The starting design was a helical minibinder of 94 residues, which lay against a bacterial protein tyrosine phosphatase mainly through its second and third helices. All structures and effects described here were computed, with the modelled interface as the basis for comparison, and none was measured.

Target sequence: MKKFKILFVCLGNICRSPLAHEVFKHIVIQNNKADKFEIESCGTSSWHVGSKADKRMRNEAKKHGINMTHLARTLDPKDFEHFDLILAMDLSNLHNLMSKCEEKYKNKIMLFRTFDPKSDEKNLEVPDPYTGDEKAFENVYNMVERTCKNLFDKLVNK

Starting design: MRRREERRELRRLIREAERVVPRGQRKRVRDILHSMLNYFRFTGGWDEEAIRRARRAARAHLRFVFPDDKRLQRRLLRAFLALLRRLRRERERD

Co-folded model of the target and the binder:
């Protein structure tokens, strides 16, 4: 059976989208579904290309048994054709993707936190923790993990 | 055929939305309407549970983008649900 291909997108690909990438990958592996998914992440900017994830994000993920090894890359125009689902971490990421995307691929793009069971709380963004403190990174981890678990459940029961 | 119908109905909804939001909000409303419809299509189904799920997500999008304008939220939500019902009728015809 053909793999389902998911791309997580934020601004720099050093905090939010690589975390979603690695958390979803972890969930997939723990559920013996690695052969069903291709998982990747990228940034809407090239500022951090080649960099490891932010150390603070790596430290938070490590508390949960997740070693973030993904190196930042920027969005490639070919990503729109290649991936089945493209998930924006915030409105700015969503607008950037939509502005670069050919009409025929726009049906692949949505906000990541739409899959969050707490989305009815009027917050559909993963906030950028970059200028925040340790609690900001903890909060981002918790909402990303919660959202990825629900996303996984939706995809396997599809 | 179904994707062509979906795109046509979405464009209609976008035009309606652009007429009632401030000019500076047009790109924003257009892009969240895409996200709302894409979520419905992705999660699948056309039964009442699927519509209820889509309503909740759509309401969340509209509350997030237009937190202080409940009238606009309700207007756009109603228009979005009408779009979904039209798509369901077109599907049942096939």
């Amino acid at each position: 059976m053909k793999k389902f291909k998911i791309l997580f997108v934020c601004l720099g690909n050093i905090c939010r989208s690589p975390l979603a990438h690695e958390v979803f990958k972890h969930i997939v592996i723990q559920n013996n579904k690695a052969d069903k998914f291709e998982i990747e992440s990228c940034g809407t900017s090239s500022w951090h290309v080649g960099s490891k994830a932010d150390k603070r994000m790596r430290n938070e993920a490590k508390k949960h048994g997740i070693n973030m090894t993904h190196l930042a890359r920027t969005l490639d125009p070919k990503d729109f054709e290649h991936f089945d689902l493209i998930l924006a971490m915030d409105l700015s990421n969503l607008h950037n993707l939509m502005s670069k995307c050919e009409e025929k691929y726009k049906n692949k793009i949505m906000l990541f936190r739409t899959f969050d069971p707490k989305s009815d709380e009027k917050n559909l963004e993963v906030p950028d923790p970059y200028t925040g403190d340790e609690k900001a990174f903890e909060n981002v981890y918790n909402m990303v993990e919660r959202t990825c678990k629900n996303l996984f459940d939706k995809l396997v029961n599809k | 055929m179904r994707r062509r119908e979906e795109r046509r109905e979405l464009r209609r909804l976008i035009r309606e939305a652009e007429r009632v939001v401030p000019r500076g909000q047009r790109k924003r409303v257009r892009d969240i309407l895409h996200s709302m419809l894409n979520y419905f299509r992705f999660t699948g189904g056309w039964d009442e549970e699927a519509i209820r799920r889509a309503r909740r997500a759509a309401r969340a999008h509209l509350r997030f983008v237009f937190p202080d304008d409940k009238r606009l939220q309700r207007r756009l939500l109603r228009a979005f649900l009408a779009l979904l019902r039209r798509l369901r009728r077109e599907r049942e015809r096939d």

Binder helix 2 ran from the target's L94, H95 and M98, across the strand carrying I109, M110 and L111, to a hydrophobic patch around L85 and F115. Helix 3 met the target's L91, T114 and the loop around L124. Each variant was made from the incumbent, the best design up to that point, and compared with it.

With S35D, in helix 2, predicted binding was far weaker. The serine had rested on target M110 and hydrogen-bonded to the backbone of L111, whereas the aspartate variant could not be placed on the target with confidence. A carboxylate is costly to strip of water and cannot donate a hydrogen bond as a hydroxyl does, so it probably suited this close approach poorly.

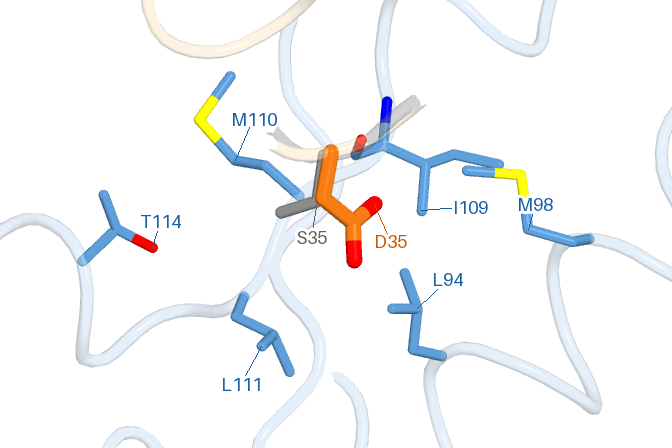
S35D, overlaid on the earlier pose near target M110 and L111, with the old side chain gray, the new one orange and target residues blue. In every panel, a dashed line is a polar contact in that particular model; a bond that most other predictions lack is treated as absent in the text.

I14M, in helix 1, was expected to be a weaker binder. Neither residue made lasting contact with the target, so the interface offered no explanation.

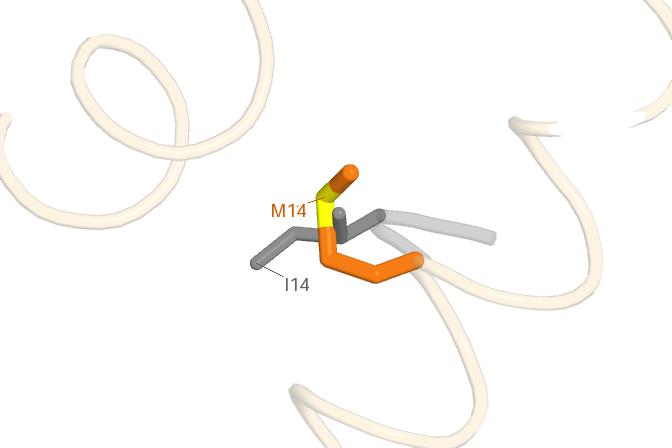
I14M, with no target residue near enough to show.

D31T, in helix 2, also weakened predicted binding. The aspartate had touched target L94, H95 and M98, with a hydrogen bond to H95. Threonine kept that bond and L94 but no longer packed against H95 or M98, and binder R28 left H95 too. A new contact between binder R7 and target E103 did not compensate, and the branched side chain seemed a poorer fit along this target helix.

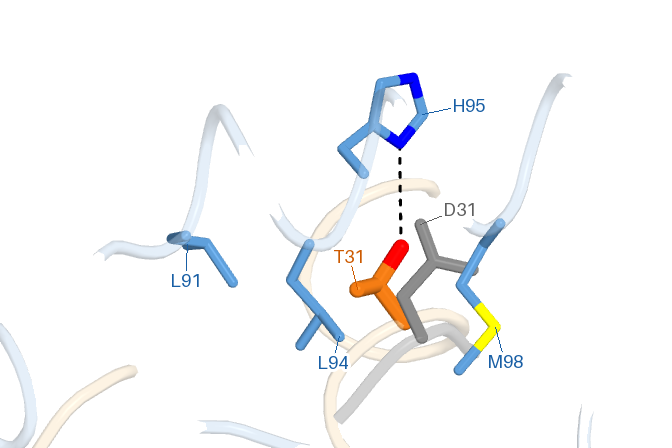
D31T beside target L94, H95 and M98.

Predicted binding fell sharply with V65F, in helix 3. Valine had only grazed target L91, while phenylalanine pressed against both L91 and L111. Its neighbours rearranged, however: binder F64 lost L91, and A60 traded target L124 for D120. The ring probably gained its contacts by pushing helix 3 out of its seat.

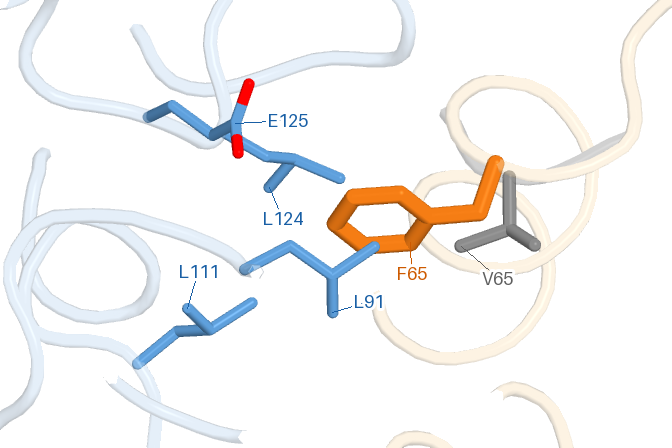
V65F among target L91, L111, L124 and E125.

R3E, in helix 1, gave stronger predicted binding and became the incumbent. Arginine had scarcely reached target N107, but glutamate formed a hydrogen bond with it. A carboxylate is a good acceptor for an asparagine amide, and may also have been more welcome near the target's K106 and K108.

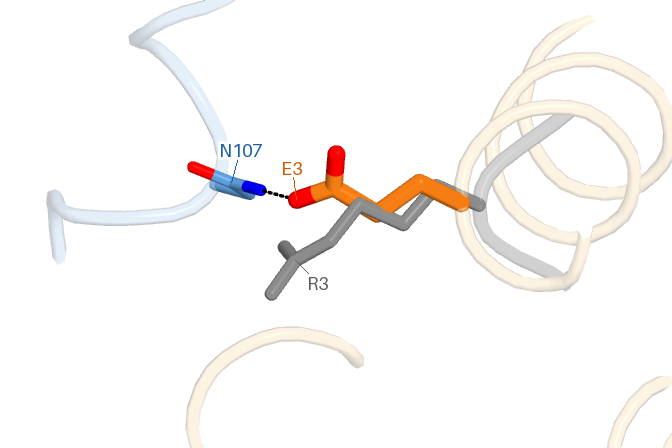
R3E next to target N107.

The F64Y variant, in helix 3, was expected to be a much weaker binder. Phenylalanine had lain against target L91 and the stretch from K122 to E125, with a main-chain hydrogen bond to E121. Tyrosine gained a hydrogen bond to E125 but lost E121, K122 and L124. The hydroxyl may have made an already large side chain too long to sit comfortably here.

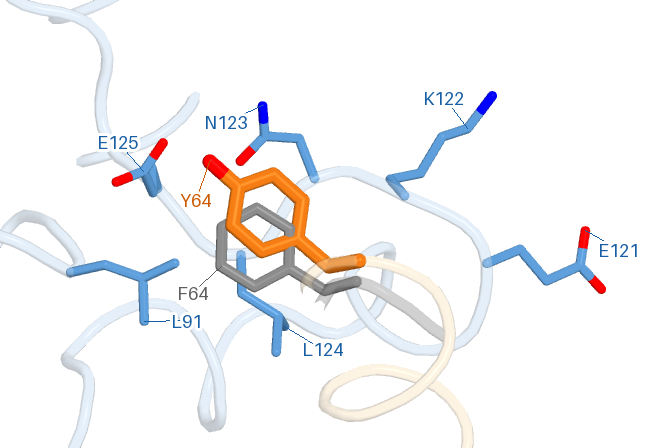
F64Y with target L91 and residues E121 to E125.

For Y39S, in helix 2, predicted binding was weaker. The tyrosine had covered target M110, T114 and F115, whereas serine reached only T114, to which it hydrogen-bonded. Binder H61 and A60 also lost contact with target T114 and L124, respectively. One polar bond was apparently a poor exchange for a ring over hydrophobic surface.

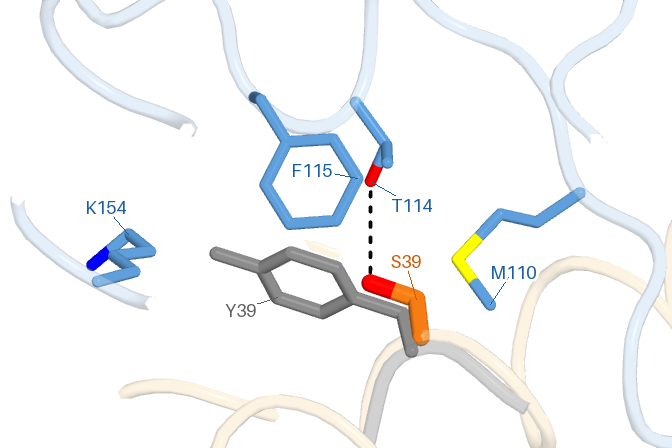
Y39S facing target M110, T114 and F115.

S35L, in helix 2, made predicted binding far weaker. Leucine gave up serine's hold on target M110 and the L111 backbone, touching L94, M98 and I109 instead, and the binder shifted. Binder D31 exchanged its hydrogen bond to target H95 for a salt bridge with K106, which also brought binder K27 close to that like charge. As with aspartate, the site seemed unable to take a larger residue lacking the hydroxyl.

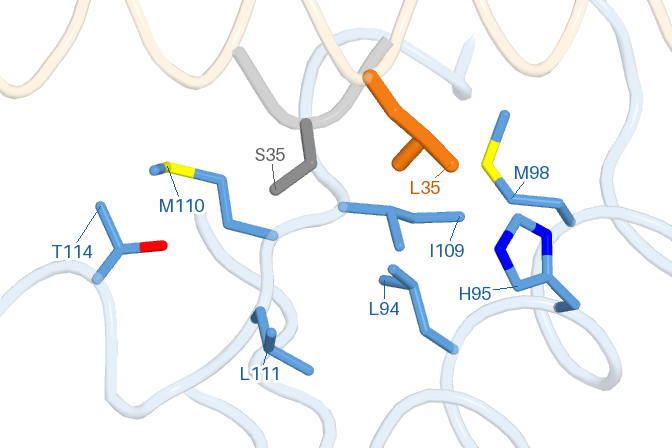
S35L among target L94, M98, I109, M110 and L111.

A weaker binder was expected from H61N, in helix 3. Histidine had spanned target T114 and L124, and asparagine retained only L124. Binder A60 lost L124, and the bond from binder E3 to target N107 disappeared. The smaller amide probably filled this space less well than the flat ring.

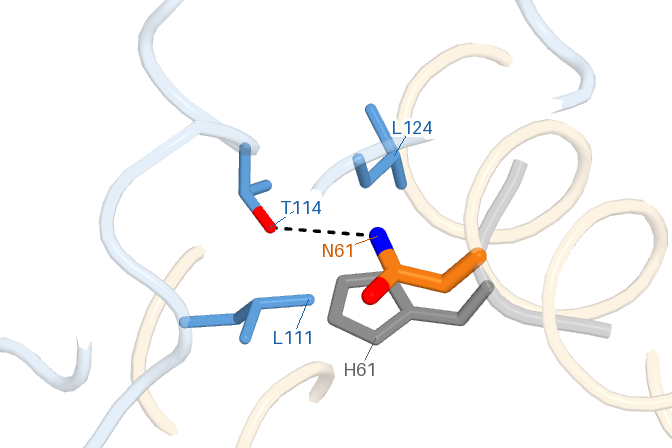
H61N near target L111, T114 and L124.

F42V, in helix 2, strengthened predicted binding and was carried forward alongside R3E. Phenylalanine had touched target F4, L85, M110, F115 and L155, with its backbone bonded to K158. Valine kept only L85, although binder T43 and R53 now reached target K154. The lost contacts did not explain the gain, but a smaller side chain may have let this end of the helix settle more easily.

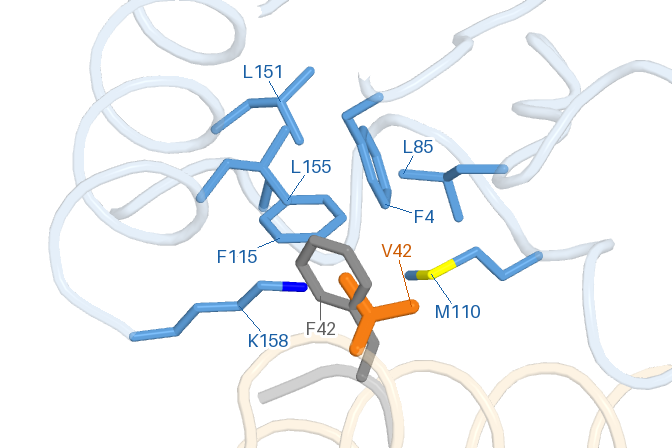
F42V with target F4, L85, M110, F115, L155 and K158.

With F64L, in helix 3, predicted binding was stronger, and this change too entered the incumbent. Leucine kept target L91 and E125 while releasing K122, N123 and L124, and binder R41 and R53 stopped packing on target N107 and K154, respectively. Since tyrosine had also shed loop contacts, those losses could hardly explain both outcomes. The position more likely preferred a compact, nonpolar side chain.

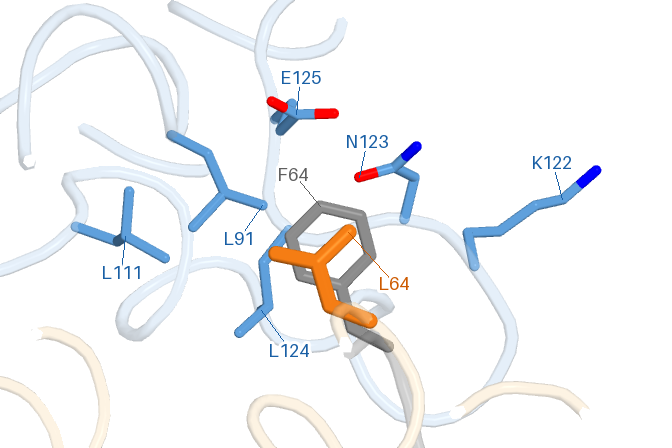
F64L beside target L91 and residues K122 to E125.

S35I, in helix 2, was expected to be a far weaker binder. Isoleucine met target M98 and K106 in place of M110 and the L111 backbone, and the binder moved. Binder D31 again abandoned its bond to target H95 for K106, this time ending up near the like-charged E103. Charged and hydrophobic replacements had now fared alike, suggesting that serine's small size and hydroxyl set the position of the helix.

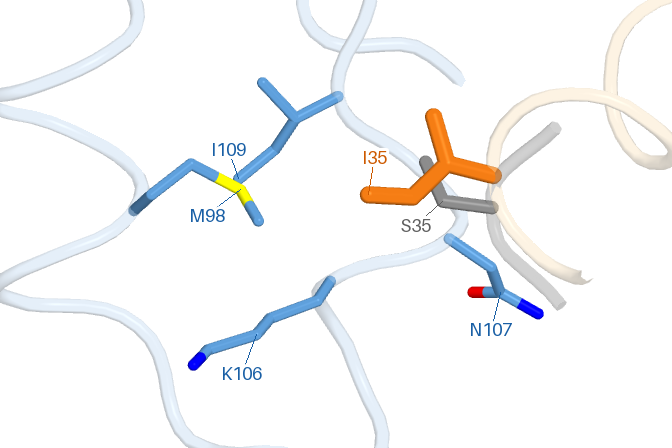
S35I near target M98, K106 and I109, with the old binder overlaid on the new pose.

H34Y, in helix 2, left predicted binding about the same and was not kept. Tyrosine preserved histidine's packing against target M98 and K106 and added a hydrogen bond to E103. Either ring seemed adequate, perhaps because the extra bond had to compete with water.

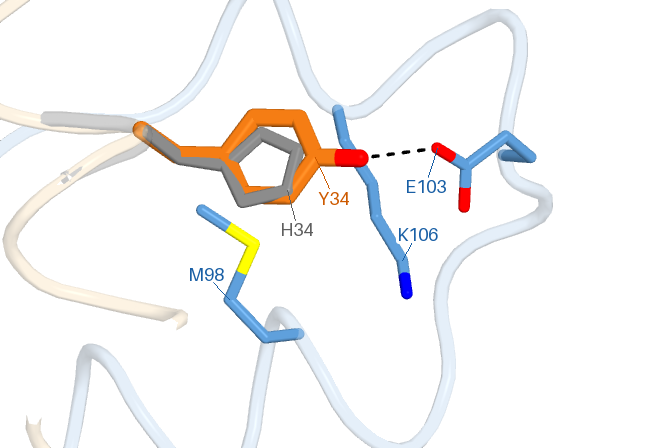
H34Y with target M98, E103 and K106.

Predicted binding was essentially unchanged by E48D, in helix 3, and the incumbent stood. Neither residue engaged the target consistently, and the change shortened the side chain without altering its charge.

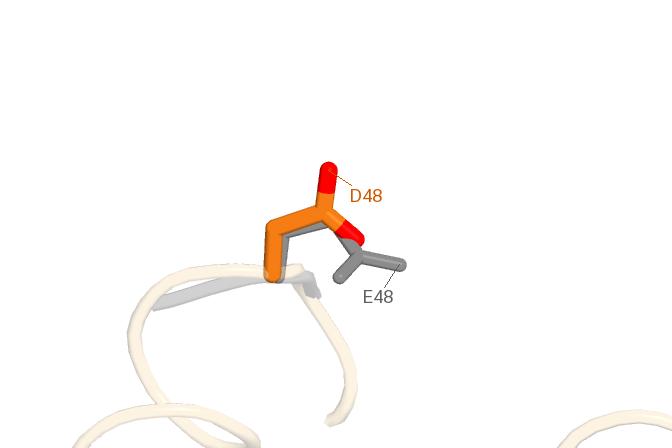
E48D, with no target residue close enough to draw.

R56K, in helix 3, made no appreciable difference to predicted binding and was set aside. Arginine and lysine each just brushed target D120, offering the same charge to it. Binder R41 regained its packing against target N107, to no evident benefit.

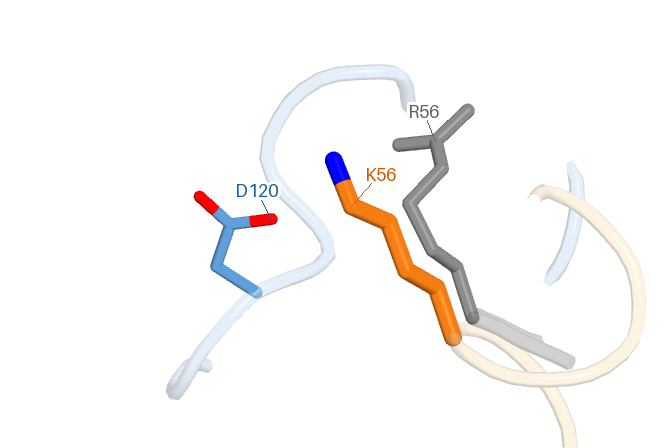
R56K near target D120.

The R63M variant, in helix 3, was expected to bind about as well as the incumbent, which stayed. Arginine's hydrogen bond to the backbone of target D120 gave way to methionine packing against K122. The two interactions may have been of similar, modest value at this edge of the interface.

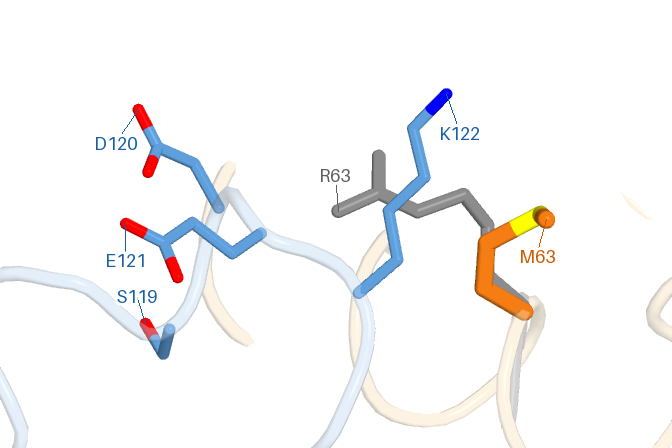
R63M alongside target residues S119 to K122.

I32T, in helix 2, gave much weaker predicted binding. Isoleucine had only lightly touched target L91 and L94, and threonine made no lasting contact. Around it, binder D31 lost target L94 and its bond to H95, and binder H34 lost M98. Salt bridges formed from binder D31 and R30 to target K106 and E103, respectively, echoing the rearrangements seen with changes at position 35. Even this light hydrophobic contact may have helped keep the helix in place.

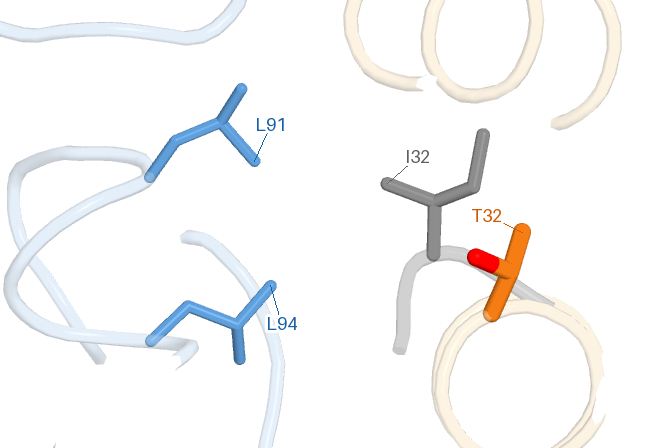
I32T beside target L91 and L94.

With K27A, in helix 2, predicted binding stayed much as it was, and the change was not adopted. Both residues merely skimmed target H95, so the lysine probably contributed little. A salt bridge appeared between binder R56 and target D120 without improving the result.

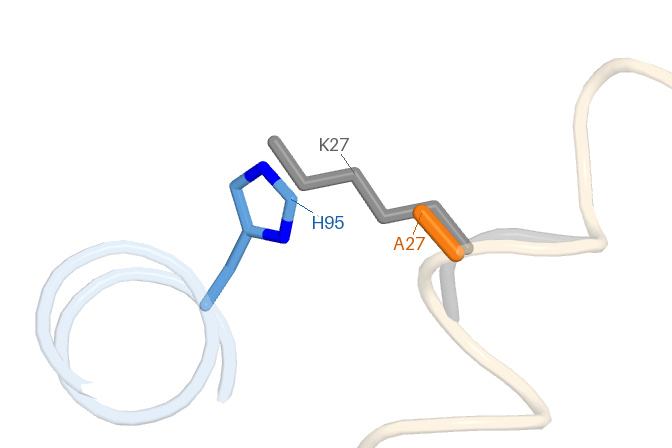
K27A near target H95.

The best design overall was R3E+F42V+F64L. It was expected to be a far stronger binder than the starting design, and its interface was predicted with confidence.

Final design: MREREERRELRRLIREAERVVPRGQRKRVRDILHSMLNYFRVTGGWDEEAIRRARRAARAHLRLVFPDDKRLQRRLLRAFLALLRRLRRERERD

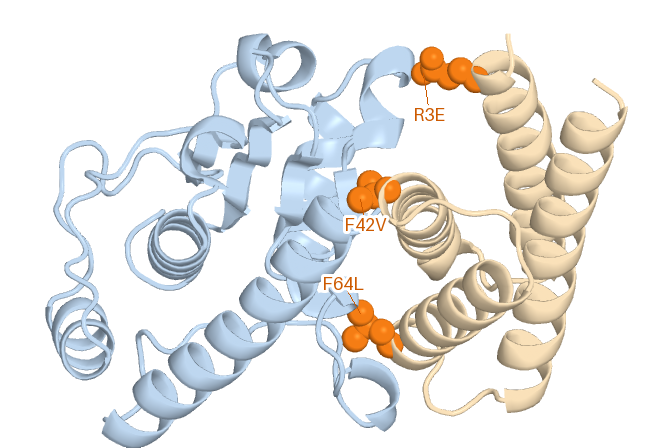
The final complex, with the target pale blue, the binder pale orange and the side chains that differ from the start as orange spheres.

Against this target, the predictions favored a closely seated helix 2, with a small serine at binder position 35 bonding to the backbone of target L111. Around it they favored D31 against target H95 and M98, hydrophobic I32 near L91 and L94, and aromatic Y39 over M110, T114 and F115. Binder N38 also bonded to the target backbone, though it was never varied. In helix 3, histidine at 61 suited target T114 and L124, and in helix 1, glutamate at 3 suited N107.

The preferred side chains at binder positions 42, 64 and 65 were modest aliphatic ones: valine against target L85, then leucine and valine against L91. Positions 27, 34, 48, 56 and 63 tolerated the changes tried. The predictions argued against aromatic bulk at 42, 64 and 65, a larger or charged residue at 35, a polar one at 32, smaller ones at 39 and 61, and methionine at 14. New hydrogen bonds and salt bridges did not make up for disturbing the way the helices sat.